# Redesigning a nanobody against Ruminococcus PqqD

The target was coenzyme PQQ synthesis protein D (PqqD) from Ruminococcus.

Target sequence: MKLSKDFLLHHNGEECLVVSTGNAAFAGLVRTNKTAARILDCLAKGADRAQIIENLTARYDAPREQIAGDVDHILEQLRRIGAIDD

Starting nanobody, numbered sequentially along the chain: EVQLVESGGGLVQPGGSLRLSCTASGMDDGENIMGWYRQAPGNQRELAATISDGGSTNYADSVKGRFTISRDKNTVYLQMNSLKPEDTAVYYCHLEINYRGLLEVSYWGQGTQVTVSS

Computed backbone of the complex, before any changes:
């Protein structure tokens, strides 16, 4: 999985914005917190689901099942707007 | 994909009424807030009213007692009564879907013009 080249990440302190370059069908805005921004950073470099979950479990003090659920929900939303290339 | 379709704008005399509607299609089951923002020429876009999926409402002070927001599933309504010239603006439907503070996806309608003039 990799972040689509039609989307750009803009880090703003603790938040990350996902901004379309104008070639995407999505005409809205995605805003994430610092935790979700790490998922986006993994996607920018290319990663699979397991790699993303391991990255987060190494850095955040939350149950693994909760982290995995959050990752899956975020990936689903990003796929719906066309932000993920497989 | 999510789409917002707005209707109900127009020209009305001071003291008149309008009802705006907006339907969201393609929504997820996530926690969400729908509402209306407005932007007059030369001004920043500002909140007019919002309503959560649980029915909690929020109004700008400038519209309290005159505007009523309501919701039926994925359709939000704004009843605007006692309209004033300062209510003249483009009204934008807004949908925000939130996943536990981690991810917020905002969608905007194309806007509908409301003009209050004698």
């Amino acid at each position: 999985m990799k972040l689509s080249k039609d989307f750009l990440l803009h880090h703003n302190g603790e938040e990350c914005l996902v901004v379309s370059t104008g070639n995407a069908a999505f005409a809205g805005l995605v805003r994430t917190n610092k935790t979700a921004a790490r998922i986006l950073d993994c996607l920018a470099k290319g990663a699979d689901r397991a790699q993303i979950i391991e990255n987060l479990t190494a850095r955040y003090d939350a149950p693994r099942e909760q982290i995995a659920g959050d990752v899956d929900h975020i990936l689903e939303q990003l796929r719906r707007i066309g932000a993920i290339d497989d | 994909e999510v789409q917002l379709v707005e209707s109900g704008g127009g020209l009305v005399q001071p003291g008149g009424s309008l009802r705006l509607s907006c339907t969201a299609s393609g929504m997820d089951d996530g926690e969400n807030i729908m509402g209306w923002y407005r932007q007059a020429p030369g001004n920043q876009r500002e909140l007019a009213a919002t309503i959560s999926d649980g029915g909690s409402t929020n109004y700008a002070d400038s519209v309290k007692g005159r505007f009523t927001i309501s919701r039926d599933k994925n359709t939000v309504y704004l009843q605007m009564n006692s309209l004033k010239p300062e209510d003249t603006a483009v009204y934008y439907c807004h949908l925000e879907i939130n996943y536990r503070g981690l991810l917020e996806v905002s969608y905007w309608g194309q806007g509908t013009q409301v003009t209050v003039s004698s």

All structures and binding effects described here were computed rather than measured.

## Round 1: Y99W

Carrying Y99W in CDR3, the binder was essentially unchanged in predicted binding. Neither version could be placed reliably on the target, so the comparison said little about the larger ring. The starting design remained the parent sequence.

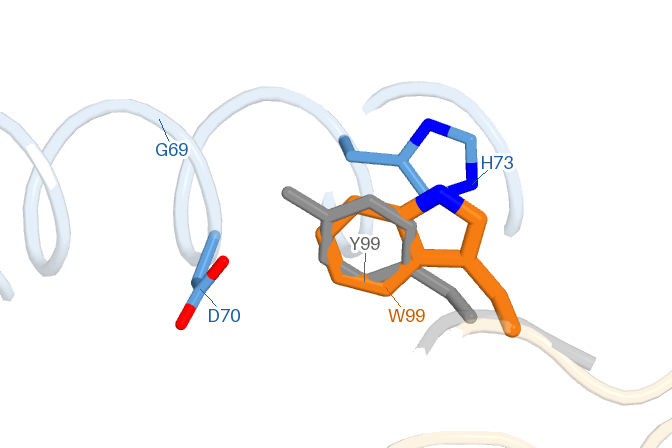
Y99W near target G69, D70 and H73, with the old side chain in gray, the new one in orange and target residues in blue. The close-ups each come from a single predicted structure, whose polar contacts are dashed; the discussion ignores those that don't recur across predictions.

## Round 2: S106Q

In the S106Q mutant, modelled binding stayed about level. Whereas the parent had no dependable pose, this CDR3 glutamine lay against target L29 and formed a hydrogen bond with it, backbone to backbone. These contacts brought no evident advantage, and serine stayed.

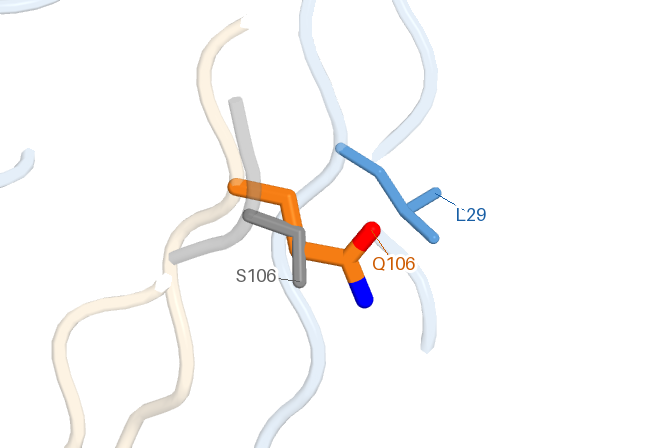
S106Q beside target L29.

## Round 3: V105T

The V105T variant was predicted to bind more tightly than the parent sequence and replaced it. The valine version had no settled placement, but T105, in CDR3, rested against target F26 and V30. Threonine keeps valine's branched shape while trading a methyl for a hydroxyl, so it can still meet nonpolar neighbours. The contacts did not reveal why the hydroxyl helped.

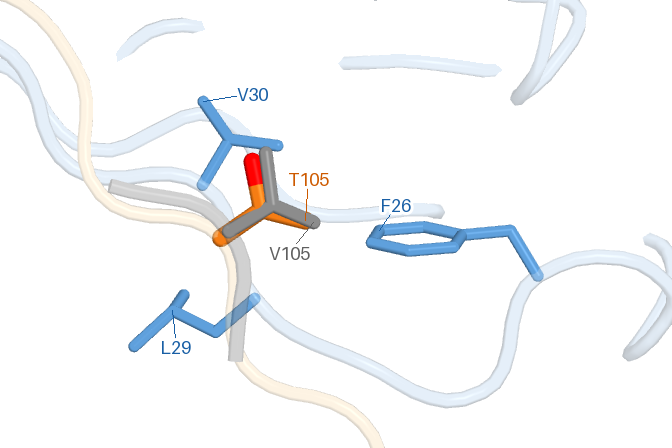
V105T with target F26, L29 and V30.

## Round 4: Y99H

With Y99H present, the binder's predicted hold on the target loosened sharply. In the new parent, Y99 hydrogen-bonded to target D70 and leaned on D70 and H73, along a helix. With histidine, no convincing pose remained. The smaller ring probably could not match tyrosine's reach and surface, and the swap was dropped.

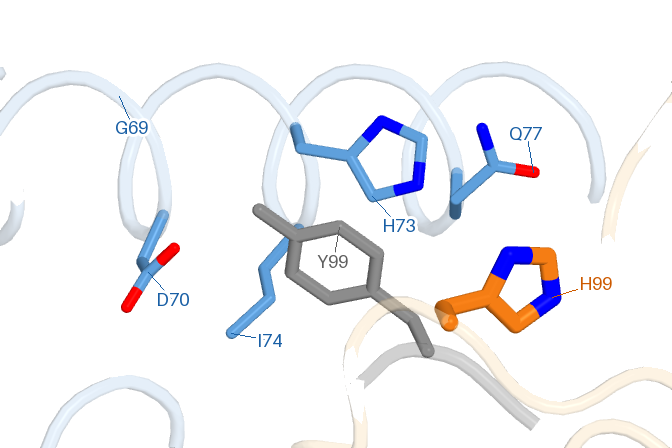
Y99H near target G69, D70, H73, I74 and Q77.

## Round 5: L103M

Carrying L103M, the binder improved in computed binding and became the parent sequence. In CDR3, L103 had touched target V30 and T32 on a strand and I74 on the helix. Methionine kept these contacts and also reached Q77. Its longer, flexible side chain plausibly fitted better between strand and helix.

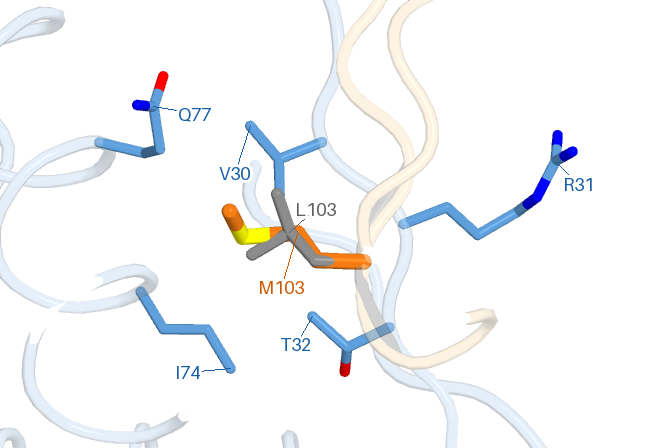
L103M among target V30, R31, T32, I74 and Q77.

## Round 6: Y99N

In the Y99N mutant, predicted binding was greatly diminished. Tyrosine's hydrogen bond to target D70 and its packing on D70, H73 and I74 gave way to an asparagine hydrogen bond with H73. Binder R100 gained contact with target H73, and binder M103 with target L78, but these apparently could not make up for what tyrosine had supplied. Y99 stayed.

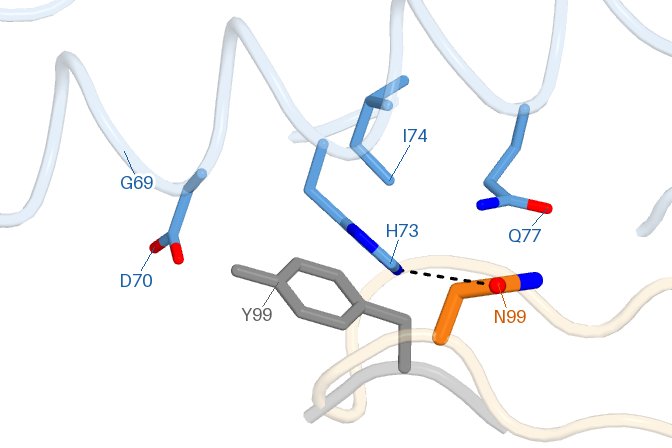
Y99N near target G69, D70, H73, I74 and Q77.

## Round 7: R100G

The R100G variant was expected to bind far less tightly than the parent sequence. This CDR3 arginine had lain against target Q66 and D70 and formed a salt bridge with D70. With glycine, the binder's placement became uncertain. Lost charge pairing, lost packing and a looser loop could each have contributed, and arginine was retained.

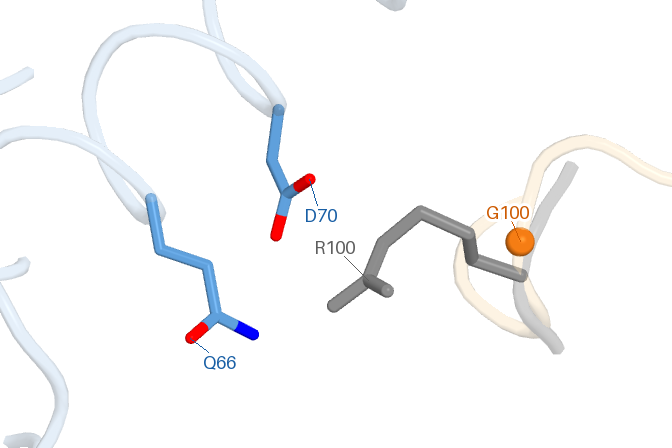
R100G beside target Q66 and D70.

## Round 8: Y107P

Once Y107P was introduced, the modelled hold on the target weakened severely. Y107, at the end of CDR3, had rested on F26 in a target loop, and the proline variant had no reliable pose. Proline removed the aromatic surface and may also have distorted the backbone next to S106, which hydrogen-bonded to the target strand. The swap was discarded.

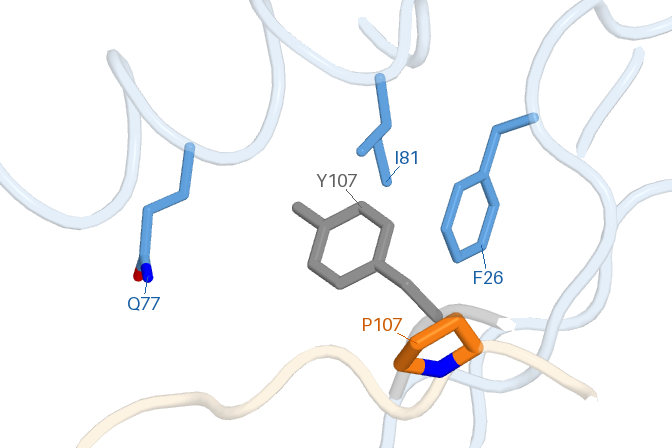
Y107P near target F26, Q77 and I81.

## Round 9: Y99D

Carrying Y99D, the binder was badly impaired in predicted binding. No dependable pose survived the loss of the tyrosine that had met target D70, H73 and I74. Aspartate would bring a negative charge near D70, but neutral asparagine had also fared poorly, so lost size and packing were the likelier common cause. The parent sequence stood.

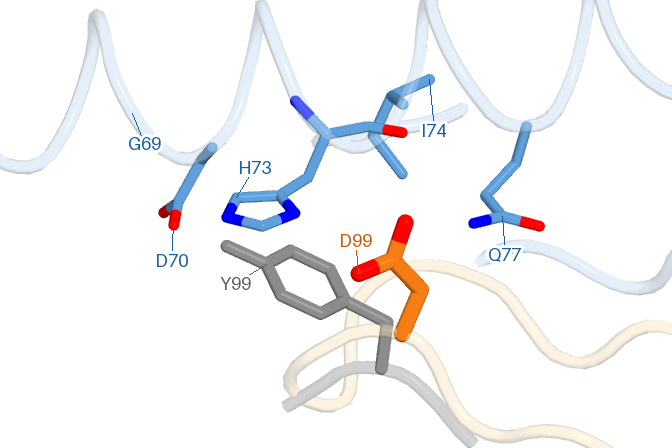
Y99D near target G69, D70, H73, I74 and Q77.

## Round 10: T105N

In the T105N mutant, computed binding fell steeply. Threonine had nestled against target F26 and V30, whereas the asparagine variant could not be placed with confidence. Polarity alone was therefore unlikely to explain threonine's earlier gain. Its methyl group and strand-favoring branched shape probably mattered too, and it was kept.

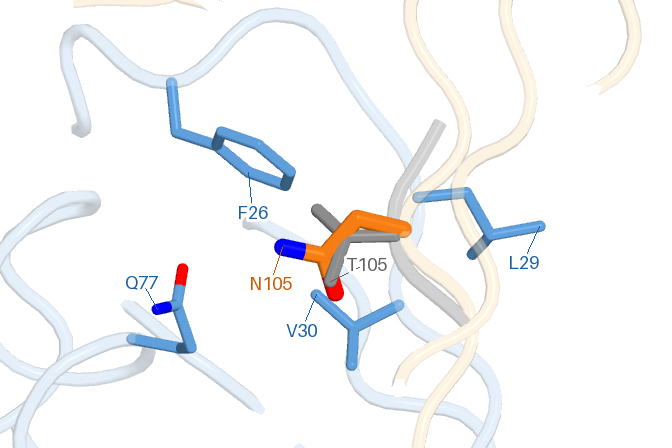
T105N with target F26, L29, V30 and Q77.

## Round 11: L102N

The L102N variant was predicted to bind much more weakly than the parent sequence. In CDR3, L102 had formed a backbone hydrogen bond with target N33 while its side chain contacted T35, D70 and I74. Asparagine left no trustworthy pose. It could in principle make the same backbone bond, which suggested that the nonpolar side chain was what was missed. The swap was not adopted.

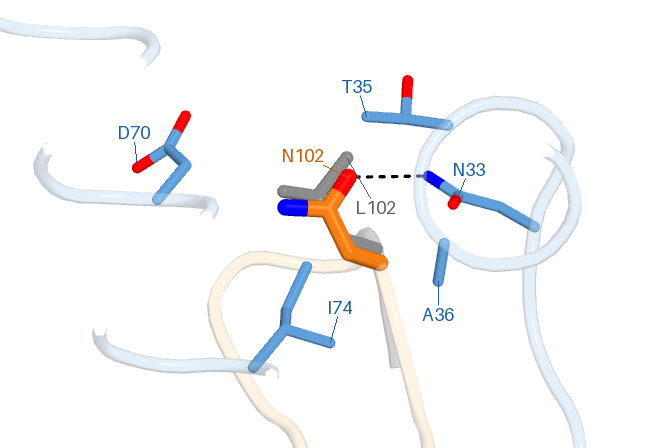
L102N among target N33, T35, A36, D70 and I74.

## Round 12: Y99K and S106T

With Y99K and S106T together, the predicted hold loosened drastically, and neither swap was kept. The parent had engaged target D70, H73 and I74 through Y99, and the backbone of target L29 through S106. The double variant had no settled pose. Earlier results at position 99 made lysine the stronger suspect, despite a charge that might complement D70, but the two effects could not be separated.

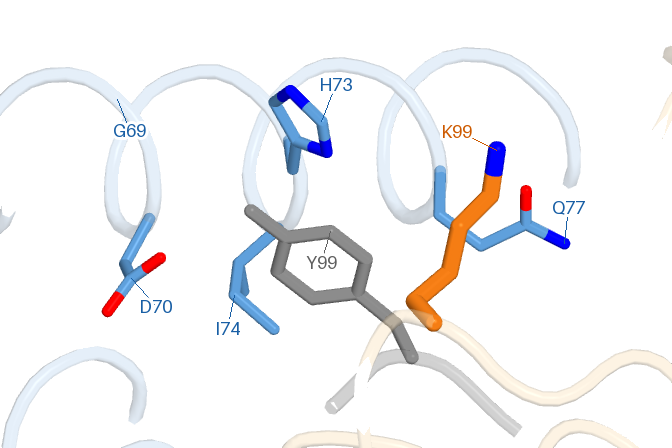
Y99K near target G69, D70, H73, I74 and Q77.

## Round 13: G30D and L102M

Carrying G30D and L102M, the binder improved in predicted binding, and both swaps entered the parent sequence. In CDR1, G30 had made no persistent target contact, while D30 hydrogen-bonded to target H73 and lay against it. A carboxylate is a natural partner for a histidine NH.

Binder M102 preserved leucine's backbone bond to target N33 and its contacts with T35, D70 and I74, and added packing against N33. Next door, binder M103 now reached target L78. Either swap, or both, could have produced the gain, since neither was tried alone.

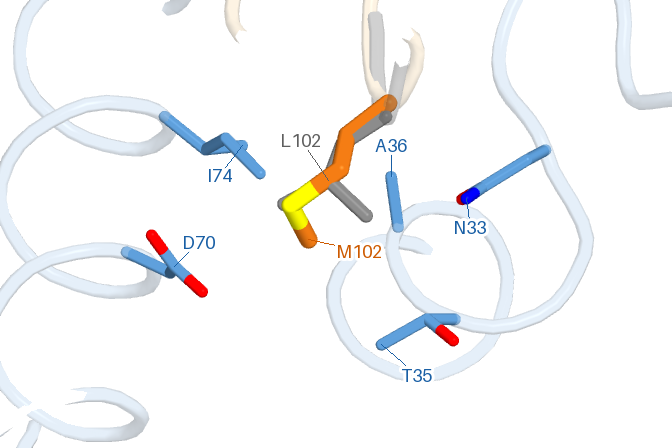
L102M among target N33, T35, A36, D70 and I74.

## Round 14: S106L

In the S106L mutant, modelled binding was roughly preserved. Leucine kept serine's backbone hydrogen bond to target L29 and added contact with R31, without clear benefit. As the glutamine result had hinted, this position seemed to work mainly through its main chain. Serine remained.

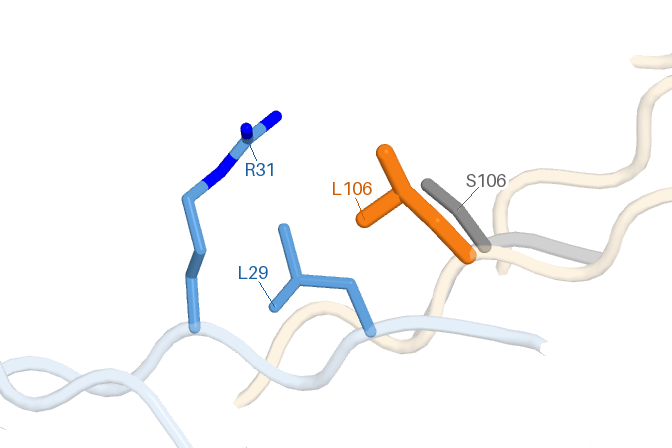
S106L beside target L29 and R31.

## Round 15: M103N

The M103N variant was expected to bind far less tightly than the parent sequence. Methionine had sat among target V30, T32, I74 and L78, and with asparagine no credible pose was found. A short, polar amide probably suited this largely hydrophobic patch poorly, whereas both leucine and methionine had packed there. M103 stayed.

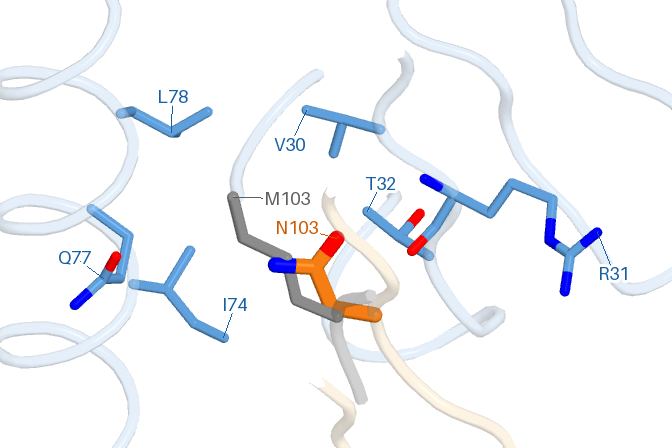
The M103N variant laid onto the earlier design's pose, with target V30, R31, T32, I74, Q77 and L78.

## Round 16: D29S

With D29S present, the binder's predicted hold stayed about the same. Neither aspartate nor serine at this CDR1 position made lasting contact with the target, which fitted the lack of effect. The parent sequence was kept.

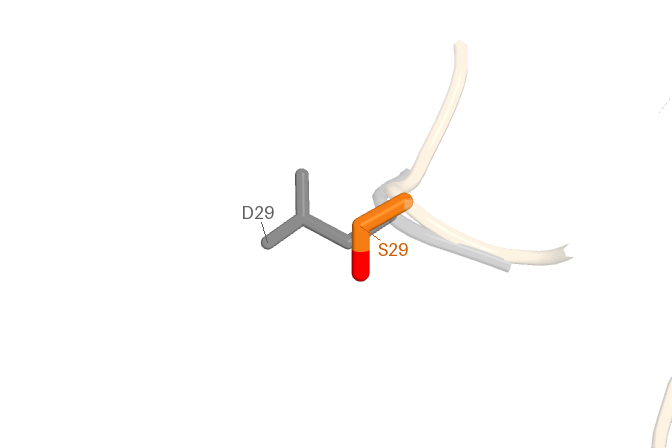
D29S, with no target residue close enough to be drawn.

## The final design

The best design came from round 13 and carried G30D, L102M, L103M and V105T. It was predicted to bind far better than the start, although confidence in its modelled interface was only moderate.

Final sequence: EVQLVESGGGLVQPGGSLRLSCTASGMDDDENIMGWYRQAPGNQRELAATISDGGSTNYADSVKGRFTISRDKNTVYLQMNSLKPEDTAVYYCHLEINYRGMMETSYWGQGTQVTVSS

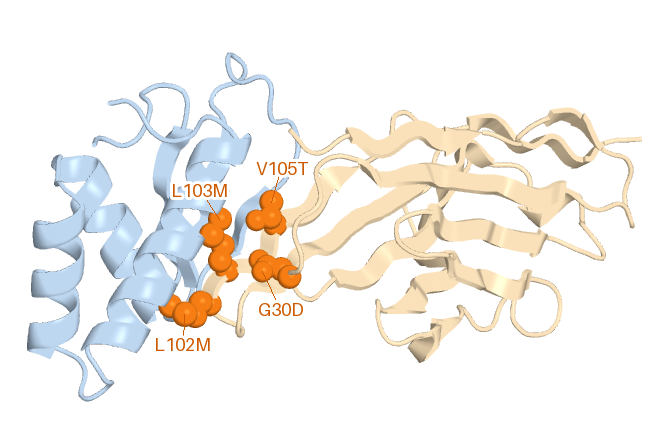
The final complex, with the target in pale blue, the binder in pale orange and the side chains that differ from the start as orange spheres.

## What this target wants from a binder

The predictions favored a CDR3 that ran along the target's strand while reaching across to its helix. Binder M102, E104 and S106 formed backbone hydrogen bonds with target N33, R31 and L29, respectively, and E104 also made a salt bridge with R31.

Among binder side chains, the models preferred nonpolar residues at 102 and 103, both meeting target I74, with methionine ahead of leucine at 103. They favored threonine at 105 against target F26 and V30, and tyrosine at 107 against F26 and I81. Around target D70, they favored tyrosine at 99 for packing and hydrogen bonding, and arginine at 100 for a salt bridge. Tryptophan at 99 was tried only before a reliable pose had emerged.

CDR1 supplied polar support. Binder D30 met target H73, D28 bonded to target Q77 and R80, and the backbone of G26 also bonded to R80, though none of these contacts was tested on its own.

The predictions argued against smaller residues at binder position 99, glycine at 100, asparagine at 102, 103 or 105, and proline at 107. Positions 29 and 106 tolerated the single swaps tried there but showed no gain from them.